# An antibody Fv against an ascorbate-specific IIB component

The target is the ascorbate-specific IIB component of an Entomoplasmatales phosphotransferase system, or one domain of it: MKFVAVCGQGLGSSLIIEMSIRDILISMGRDDIEVEHTNLNSFNNGDPSIDAVICGIDLADSIDFENKIVLNNLLDKEEIEEKLSEFFKENAM

The starting antibody Fv is: VH: DVQLQESGPGLVKPSQSLSLTCSVTGYSITDDSILNWIRQFPGNKLEWMGYIFDDGIIVYNPSLKNRVSITRDTSKNQFFLKLNSVTAEDTARYYCTRLYYYFTYWGQGTLVTVSA VL: DIVMTQSQKFMSTSVGDRVSITCKASQNIRSTVAWYQQKPGQSPKLLIYSASNRATGVPDRFTGSGSGTDFTLTINNMKSEDLADYFCQQLYRTNQTFGAGTKLELK

Predicted starting complex, target first:
């Protein structure tokens, strides 16, 4: 299972989000989920290996992907955990 | 190999501004990383001052945000610290650092003394 | 701000000892803790990331443990080159904070 963090230009903010998501997933007992990061220009919405995309509210309308986890604050680990928990419940994971 | 090197004046007078340069070799500062300024006071206390992402987004320590600015020059592969209205309490060794995933790379640090 | 407390400012130890350095966070930070070693005249060096993972080149005698609020750096079979200052750091919030440090000294 693979989640992809998508940011605008540059990969620095995608990197910190990836690190944060990975840390939260480990703490939730879900170290089985792979996490990657990319920017909007490099994102492949046709990649069948991607199960969810994580992005900020500023990019949500620009990303054509069904399973989006949209964050108000990309640096808020409590929000990340809350949104991941909601996603798992809604998708029977 | 990734290397970071701090440079700037070692002595600054109170009420003036402290300006430092971090020169980076071994990778482009627009590549995937987070660049920080961290200072270490006499007595070894460490304080994170702020970082700049590779896309140019900046985050400051809230306790310093009215005095600190971080900028960069991608053509020179350098990033900069400016700290305004300094006092003797700003005397410290200033480090530039790189966070890439879970690893932090540190420069050698430069001592800045604030004295009349 | 998240306060990182290293209650032991100094620790006296001997070569060959098992040494445990503690760090307590003021709130749950999951496993988002790094440990650094700093020898006199040197920059801090990353030892442990994500509470328990050794950085590249760090000897097996260094181990990190803990989650939530209580974290420990353990040095098994302490060596003279391990005499240094040790700092914990949280990376849970963007406003990163450090412990005040623990200095290892010879008895």
């Amino acid at each position: 299972m693979k989640f992809v963090a998508v940011c605008g230009q540059g990969l620095g903010s995608s990197l910190i989000i990836e690190m944060s998501i990975r840390d939260i997933l480990i703490s939730m007992g879900r170290d089985d989920i792979e996490v990657e990061h990319t920017n909007l220009n490099s994102f492949n919405n046709g990649d069948p290996s991607i199960d969810a995309v994580i992005c900020g509210i500023d990019l949500a309308d620009s990303i054509d992907f069904e399973n989006k986890i949209v964050l108000n604050n990309l640096l808020d680990k409590e929000e990340i955990e809350e949104k991941l928990s909601e996603f798992f419940k809604e998708n029977a994971m | 190999d990734v290397q970071l090197q701090e440079s700037g004046p070692g002595l600054v007078k109170p009420s003036q501004s402290l300006s430092l340069t971090c020169s980076v070799t071994g990778y482009s500062i627009t590549d995937d990383s987070i660049l920080n300024w961290i200072r270490q006071f006499p007595g070894n206390k460490l304080e994170w001052m702020g970082y700049i992402f590779d896309d140019g987004i900046i985050v400051y320590n809230p306790s310093l945000k009215n005095r600190v600015s971080i900028t960069r020059d991608t053509s020179k592969n350098q990033f900069f610290l400016k700290l305004n209205s300094v006092t003797a309490e700003d005397t410290a060794r200033y480090y530039c650092t790189r966070l890439y995933y879970y690893f932090t790379y540190w420069g050698q640090g430069t001592l800045v003394t604030v004295s009349a | 701000d998240i306060v990182m407390t290293q209650s032991q400012k100094f620790m006296s130890t001997s070569v060959g000892d098992r040494v445990s350095i503690t760090c307590k966070a003021s709130q749950n930070i999951r496993s988002t803790v790094a440990w650094y070693q700093q020898k006199p005249g040197q920059s801090p060096k990353l030892l442990i990331y994500s509470a328990s993972n050794r950085a590249t080149g760090v000897p097996d005698r260094f181990t990190g443990s803990g989650s939530g609020t209580d974290f420990t750096l353990t040095i098994n079979n302490m060596k003279s080159e391990d005499l240094a200052d040790y700092f914990c750091q949280q990376l849970y919030r963007t406003n990163q904070t450090f412990g005040a440090g623990t200095k290892l000294e010879l008895k």

The target's site spans helical residues from Leu11 to Ser27 and Lys77 to Glu81, His37 on a strand, and the loop residues Gln9, Gly10, Asp31 and Leu75. Numbering is sequential along each chain. Nothing here is measured in a lab: all structures and outcomes come from computational prediction.

## The heavy-chain loops and their light-chain neighbors

Heavy-chain Asp32 hydrogen-bonds to the target's His37, and heavy-chain Tyr101 rests on target Leu15, Glu18 and Met19. Does the Asp32Pro, Tyr101Phe mutant hold on more tightly?

Seemingly not; its predicted grip loosens greatly, and no reliable pose emerges. Proline cannot replace the carboxylate's bond and phenylalanine lacks a hydroxyl, but either change could be responsible.

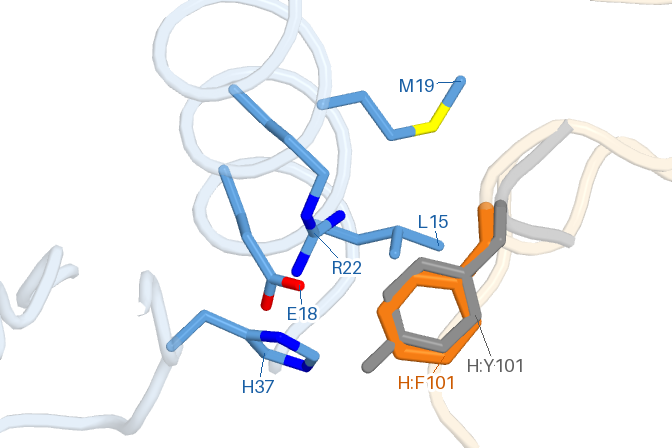
Heavy-chain Tyr101Phe on the earlier pose near target Leu15, Glu18 and Met19, with the old side chain gray, the new one orange and target residues blue. In every panel, a dashed line is a polar contact in that particular model; a bond that most other predictions lack is treated as absent in the text.

Heavy-chain Tyr102 lies against target Met19 and hydrogen-bonds to Asp23, while light-chain Arg30 forms a salt bridge with target Glu81. Is Tyr102Trp with Arg30His an improvement over the running best?

No, it is predicted to be on par, and is not kept. Tryptophan retains the target's Met19 but loses Asp23. Histidine touches target Ser27 and hydrogen-bonds to Glu81, perhaps compensating for the salt bridge.

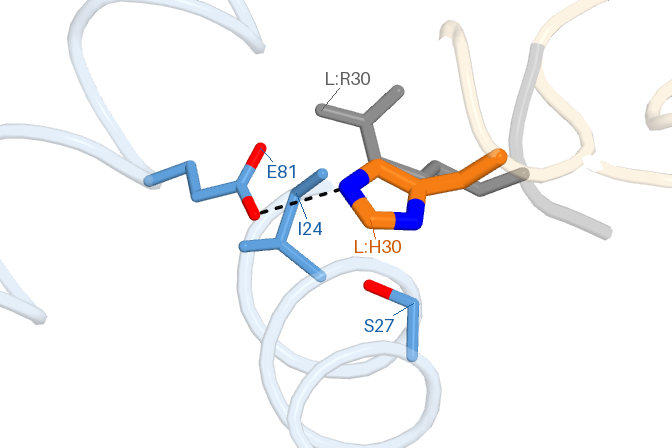
Light-chain Arg30His beside target Ile24, Ser27 and Glu81.

Heavy-chain Asp32 bonds to target His37, and heavy-chain Tyr51 grazes target Leu75. Could Asp32Ile with Tyr51Gly weaken the interaction?

Yes, a large loss is predicted, with no dependable pose. Isoleucine's side chain cannot hydrogen-bond, and glycine may leave a cavity where the ring was.

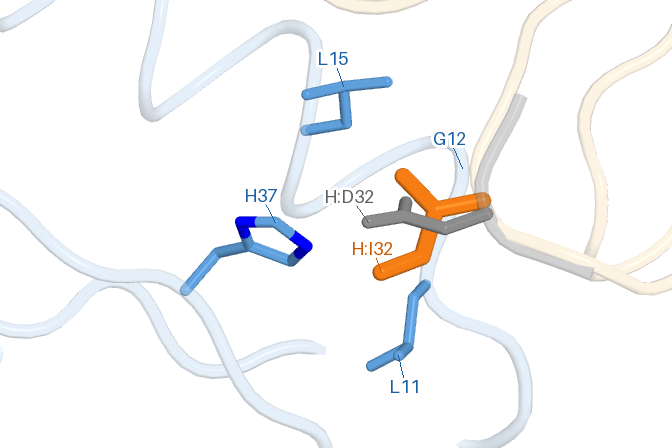
Heavy-chain Asp32Ile on the earlier pose near target Leu11, Gly12, Leu15 and His37.

Light-chain Tyr92 lies along target Lys77 and Glu78, its backbone bonding to Lys77. Does Tyr92Phe tighten the hold when joined by light-chain Arg30Met and heavy-chain Asp32Ser, at the partners of target Glu81 and His37?

Seemingly not; the modelled grip loosens and the pose is uncertain. Removing two charged partners at once is a plausible cause.

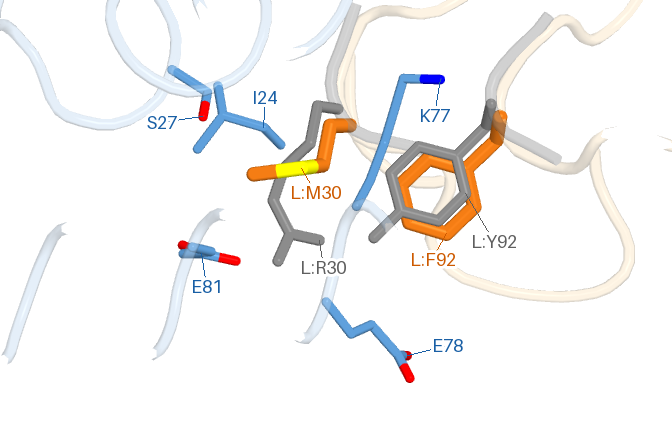
Light-chain Tyr92Phe and Arg30Met on the earlier pose near target Ile24, Lys77, Glu78 and Glu81.

Light-chain Leu91 reaches target Lys77 through a backbone hydrogen bond. Is Leu91Ile an improvement?

No, it is computed to be on par, so the starting design stays. Isoleucine only brushes target Met19, Asp23 and Lys77, and the bond disappears, suggesting that it contributes little.

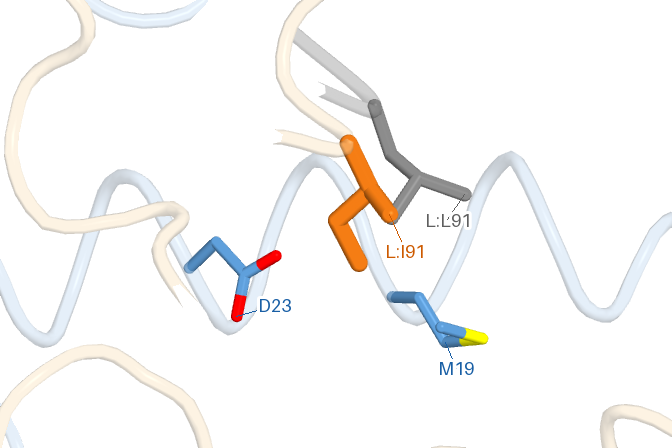
Light-chain Leu91Ile near target Met19 and Asp23.

Heavy-chain Ile57, in CDR-H2, makes no lasting contact with the target. Could Ile57Asn weaken the interaction?

Unlikely; it is predicted to strengthen it, and this mutant becomes the running best. Asparagine makes no lasting contact either, but heavy-chain Ile34 now meets target Gly12, and heavy-chain Asp55 bonds to the backbone of target Gly10. The polar side chain may help indirectly by settling the loop.

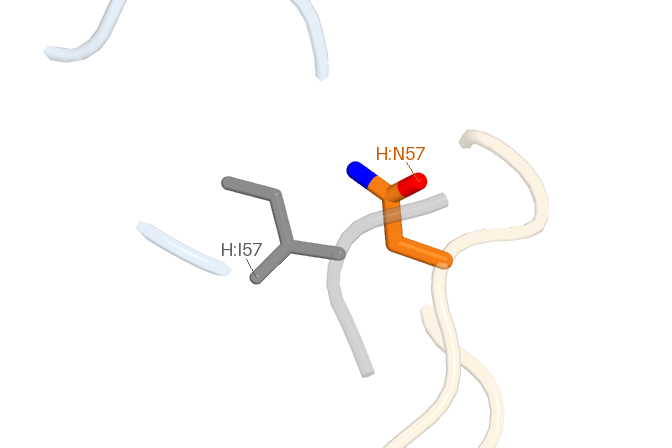
Heavy-chain Ile57Asn, with no target residue close enough to draw.

## The target's Gly12 to Met19 stretch and its surroundings

Heavy-chain Phe53 covers target Gly12 and Ile16. Heavy-chain Tyr101, resting on target Leu15 and Met19, now also hydrogen-bonds to Glu18. Does the Phe53Leu, Tyr101Phe mutant hold on more tightly?

Seemingly not; the predicted grip loosens, without a trustworthy pose. Losing a flat ring against the helix, the hydroxyl's bond, or both could explain it.

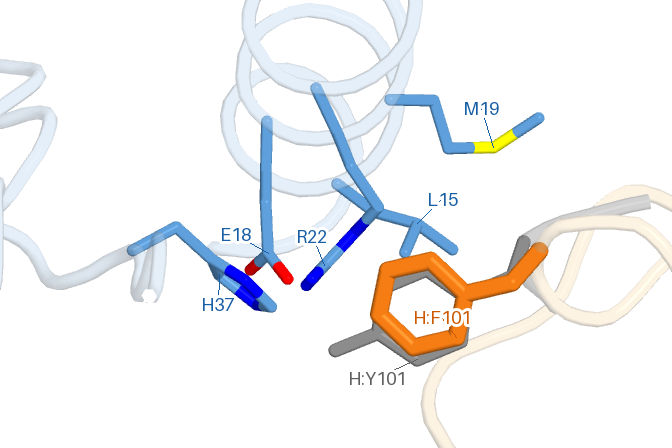
Heavy-chain Tyr101Phe near target Leu15, Glu18, Met19 and Arg22.

Heavy-chain Asp54 bonds to the backbone of target Leu11 and Gly12, and heavy-chain Tyr101 to target Glu18. Light-chain Ser50 bonds to target Asp23, and light-chain Arg93 pairs with target Glu78. Is the Asp54Glu, Tyr101Val, Ser50Phe, Arg93Glu mutant an improvement?

No, it is a predicted step backward, and its placement is unresolved. Among several suspects, light-chain Glu93 would face a like charge on the target.

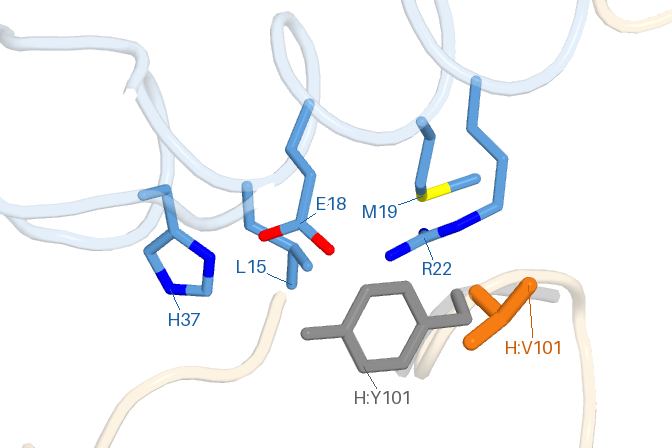
Heavy-chain Tyr101Val on the earlier pose near target Leu15, Glu18 and Met19.

Heavy-chain Tyr101 contacts target Leu15, Glu18 and Met19. Light-chain Ile29 has no steady partner, and light-chain Leu91 bonds to target Lys77. Could Tyr101Leu, Ile29Val and Leu91Ser together weaken the interaction?

Unlikely; they are predicted to strengthen it, and all three are carried forward. Leucine keeps the nonpolar contacts with target Leu15 and Met19, serine keeps the backbone bond, and valine stays clear. The pose shifts: heavy-chain Asp32 trades target His37 for the Gly12 backbone, and heavy-chain Ile34 reaches target Leu75. The gain may come from this reseating.

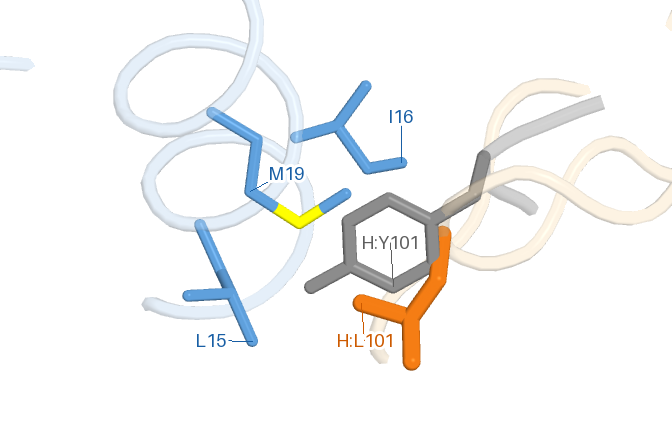
Heavy-chain Tyr101Leu near target Leu15, Ile16 and Met19, with the old binder laid onto the new pose.

## Around the target's Leu75 and Glu78

Heavy-chain Tyr51 and Phe53 press on target Leu75, the tyrosine also bonding to Asn73. Heavy-chain Leu99 skims target Ile16, and heavy-chain Tyr102 contacts target Met19 and Asp23. Does the Tyr51Val, Phe53Met, Leu99Ser, Tyr102Trp mutant hold on more tightly?

Seemingly not; its computed grip loosens. Methionine reaches target Ser13, Leu74 and Leu75, but valine and serine hardly engage, and the bonds to target Asn73 and Asp23 vanish. These losses probably outweigh the new packing.

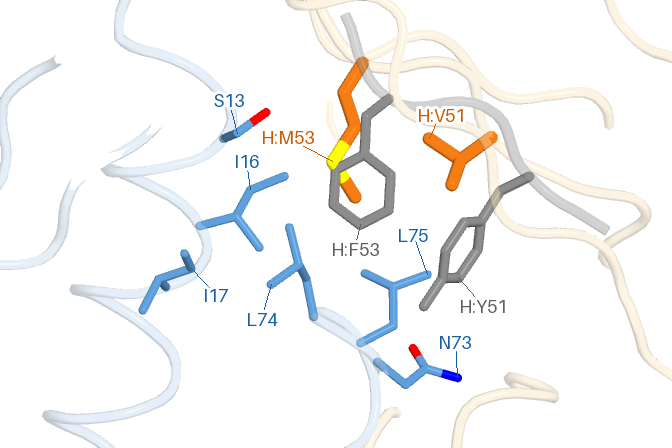
Heavy-chain Phe53Met and Tyr51Val near target Ser13, Asn73, Leu74 and Leu75.

Heavy-chain Asp55 skirts target Gly8 and Gln9, heavy-chain Leu99 skims target Ile16, and light-chain Thr94 hydrogen-bonds to target Asn73 and Asp76. Is the Asp55Leu, Leu99Met, Thr94His mutant an improvement?

No, it is a predicted step backward. Leucine meets target Gly8, methionine meets Leu75 and histidine still bonds to Asp76. However, heavy-chain Asp32 and Asp54 lose bonds to the target backbone at Gly12 and Ser13, which may be the cost.

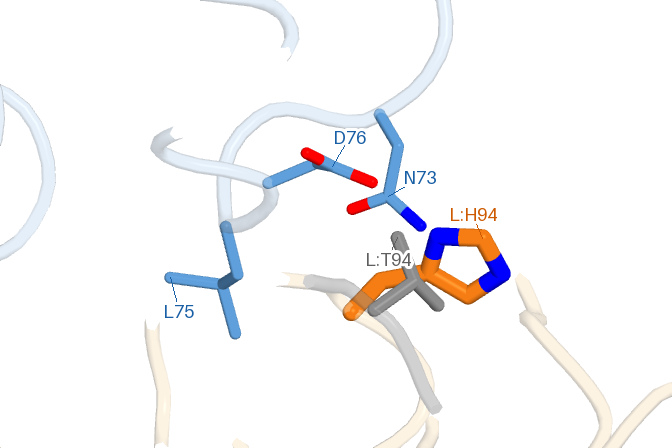
Light-chain Thr94His beside target Asn73, Leu75 and Asp76.

Heavy-chain Ile34 sits against target Ile16 and Leu75, and light-chain Arg93 forms a salt bridge with target Glu78. Could Ile34Phe with Arg93Met weaken the interaction?

Yes, the prediction is that it does. Phenylalanine keeps the same partners, but uncharged methionine only grazes the target's Asp76 and Glu78. The missing salt bridge is a likely factor, and hydrogen bonds elsewhere go too.

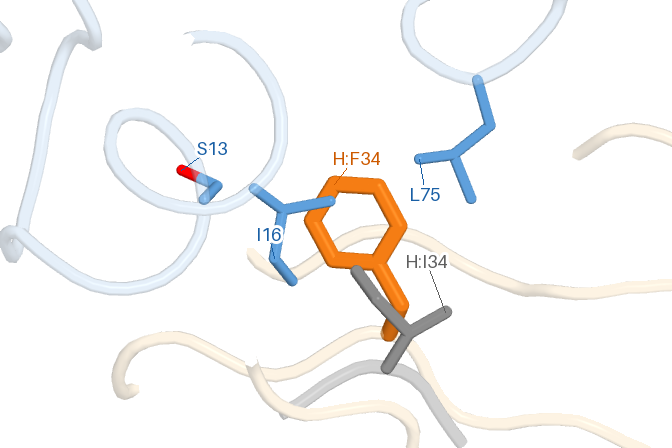
Heavy-chain Ile34Phe near target Ser13, Ile16 and Leu75.

Heavy-chain Leu101 nestles against target Leu15 and Met19, while light-chain Arg93 pairs with target Glu78. Does the Leu101Lys, Arg93Ser mutant hold on more tightly?

Seemingly not; the modelled grip loosens. The pose shifts, leaving lysine just brushing target Ile16 and serine scarcely reaching Asp76 and Glu78. A charge probably suits the nonpolar patch poorly, and the salt bridge is gone as well.

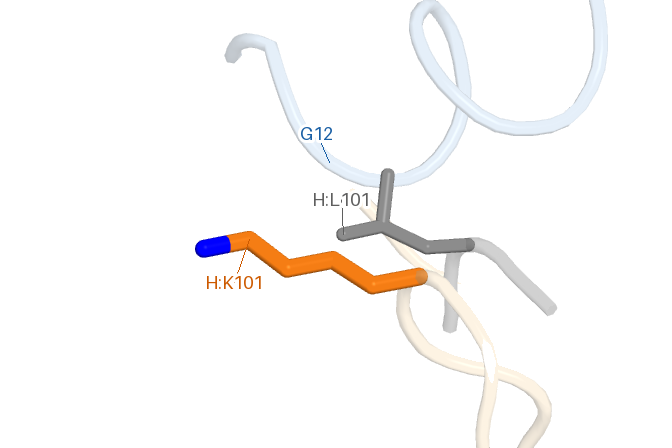
Heavy-chain Leu101Lys near target Gly12, with the old binder laid onto the new pose.

## CDR-H2 and the light-chain face

Heavy-chain Asp54 hydrogen-bonds to the backbone of target Gly12 and Ser13, and to the Ser13 side chain. Is Asp54Asn an improvement?

Yes, it is a predicted improvement and becomes the running best. Surprisingly, asparagine has no steady contact. Heavy-chain Asp32 moves from target Gly12 to the backbone of Leu15 and Ile16, while light-chain Ser91 loses its bond. Removing a negative charge may ease repulsion among the loops' aspartates, though the contacts do not settle this.

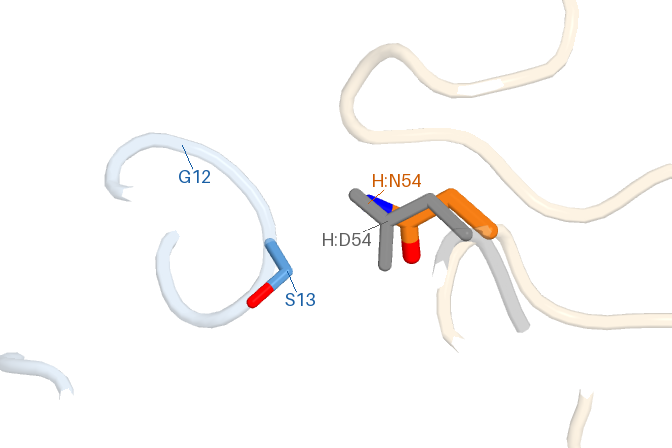
Heavy-chain Asp54Asn near target Gly12 and Ser13.

Light-chain Gln27 and Arg93 both engage target Glu78. Light-chain Tyr92 lies along target Lys77 and Glu78 and bonds to Glu81, while heavy-chain Val59 grazes target Asn73. Could Gln27Gly, Arg93Leu, Tyr92Leu and Val59Arg weaken the interaction?

Yes, they are predicted to weaken it greatly, leaving no credible pose. Stripping three polar side chains from the target's acidic patch is the likely reason.

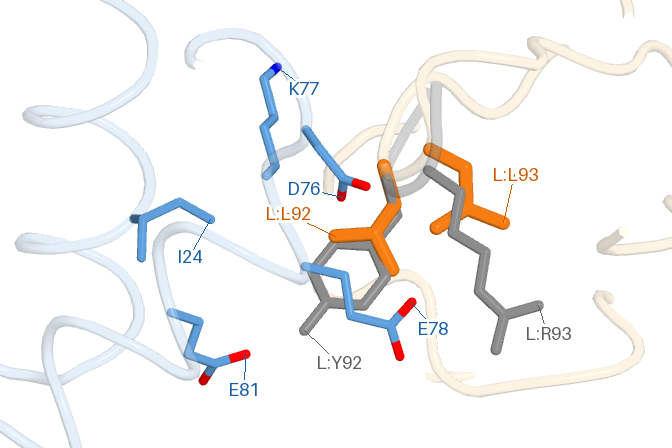
Light-chain Tyr92Leu and Arg93Leu near target Asp76, Lys77, Glu78 and Glu81.

Heavy-chain Leu35 has no steady target contact, and heavy-chain Leu101 touches target Leu15 and Met19. Light-chain Thr32 touches target Lys77, and light-chain Tyr92 bonds to target Lys77, Glu78 and Glu81. Does the Leu35Trp, Leu101Tyr, Thr32Val, Tyr92Phe mutant hold on more tightly?

Seemingly yes, by prediction, and all four substitutions are kept. In a shifted pose, the restored tyrosine bonds to target Glu18, valine meets Asp23, and phenylalanine covers Ile24, Lys77 and Glu78. Tryptophan stays clear, and heavy-chain Asp32 returns to target His37. The overall fit may improve, but no single substitution can be credited.

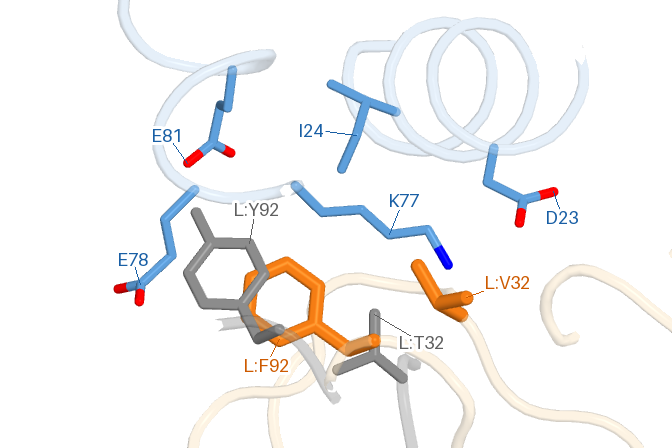
Light-chain Tyr92Phe and Thr32Val near target Asp23, Ile24, Lys77 and Glu78.

Light-chain Ser31 rests on target Ser27, and light-chain Asn53 just reaches target Ile26. Is Ser31Thr with Asn53Tyr an improvement?

Yes, a computed improvement, and both are carried forward. Threonine keeps its contact, while tyrosine lies on target Ile26 and hydrogen-bonds to Asp31, plausibly extending the interface. Light-chain Arg30 also gains a salt bridge to target Glu78, though heavy-chain Asn54 loses a bond to target Ser13.

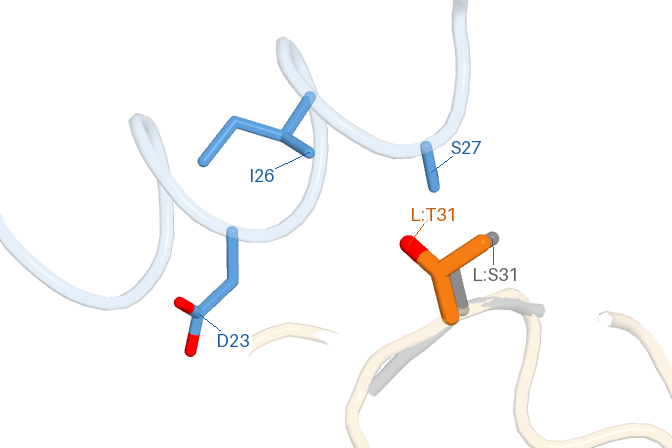
Light-chain Ser31Thr near target Asp23, Ile26 and Ser27.

Light-chain Phe92 covers target Ile24, Lys77 and Glu78, and light-chain Arg93 pairs with that glutamate. Could Phe92Leu with Arg93Asp weaken the interaction?

Yes, a large loss is predicted. Leucine retains only the target's Lys77, and aspartate makes no lasting contact. Reduced packing and a reversed charge probably both count.

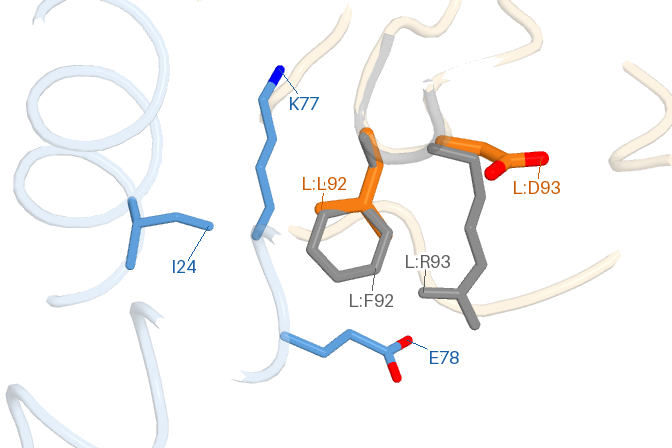
Light-chain Phe92Leu and Arg93Asp near target Ile24, Lys77 and Glu78.

## What this target wants

The best design overall is the mutant that adds light-chain Ser31Thr and Asn53Tyr, predicted to bind far better than the start: VH: DVQLQESGPGLVKPSQSLSLTCSVTGYSITDDSIWNWIRQFPGNKLEWMGYIFNDGNIVYNPSLKNRVSITRDTSKNQFFLKLNSVTAEDTARYYCTRLYYYFTYWGQGTLVTVSA VL: DIVMTQSQKFMSTSVGDRVSITCKASQNVRTVVAWYQQKPGQSPKLLIYSASYRATGVPDRFTGSGSGTDFTLTINNMKSEDLADYFCQQSFRTNQTFGAGTKLELK

It also carries heavy-chain Leu35Trp, Asp54Asn and Ile57Asn, and light-chain Ile29Val, Thr32Val, Leu91Ser and Tyr92Phe.

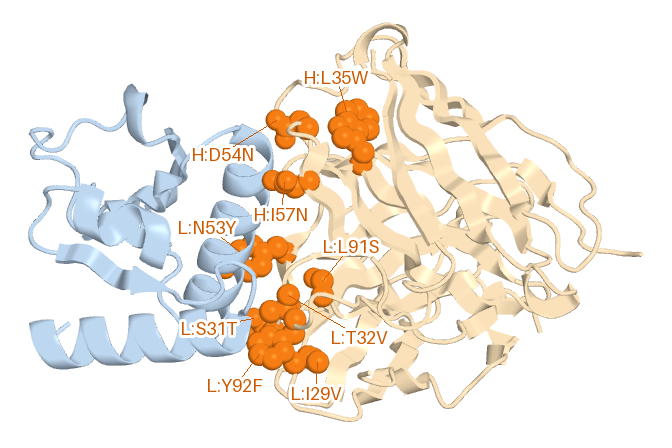
The whole final complex, with the target pale blue, the binder pale orange and side chains that differ from the start as orange spheres.

The predictions favor nonpolar cover for the target's Leu15, Ile16 and Met19, from heavy-chain Ile34, Phe53, Leu99 and tyrosine or leucine at 101. Around it, heavy-chain Asp32 bonds to target His37, and heavy-chain Tyr102 to target Asp23, although that bond appears dispensable. The target's Gly12 and Ser13 suit asparagines at heavy-chain 54 and 57, the only substitutions predicted to help on their own.

On the light chain, they favor Arg30 and Arg93 facing the target's Glu78 and Glu81, with histidine apparently tolerated at 30. They also favor an aromatic ring at 92 against target Lys77, and tyrosine at 53 reaching target Ile26 and Asp31.

They argue against replacing heavy-chain Asp32 or Phe53, placing lysine at heavy-chain 101, shrinking light-chain 92 to leucine, and above all neutralizing or reversing light-chain Arg93. Each of these comes only in combination with other substitutions, so its individual cost remains an inference.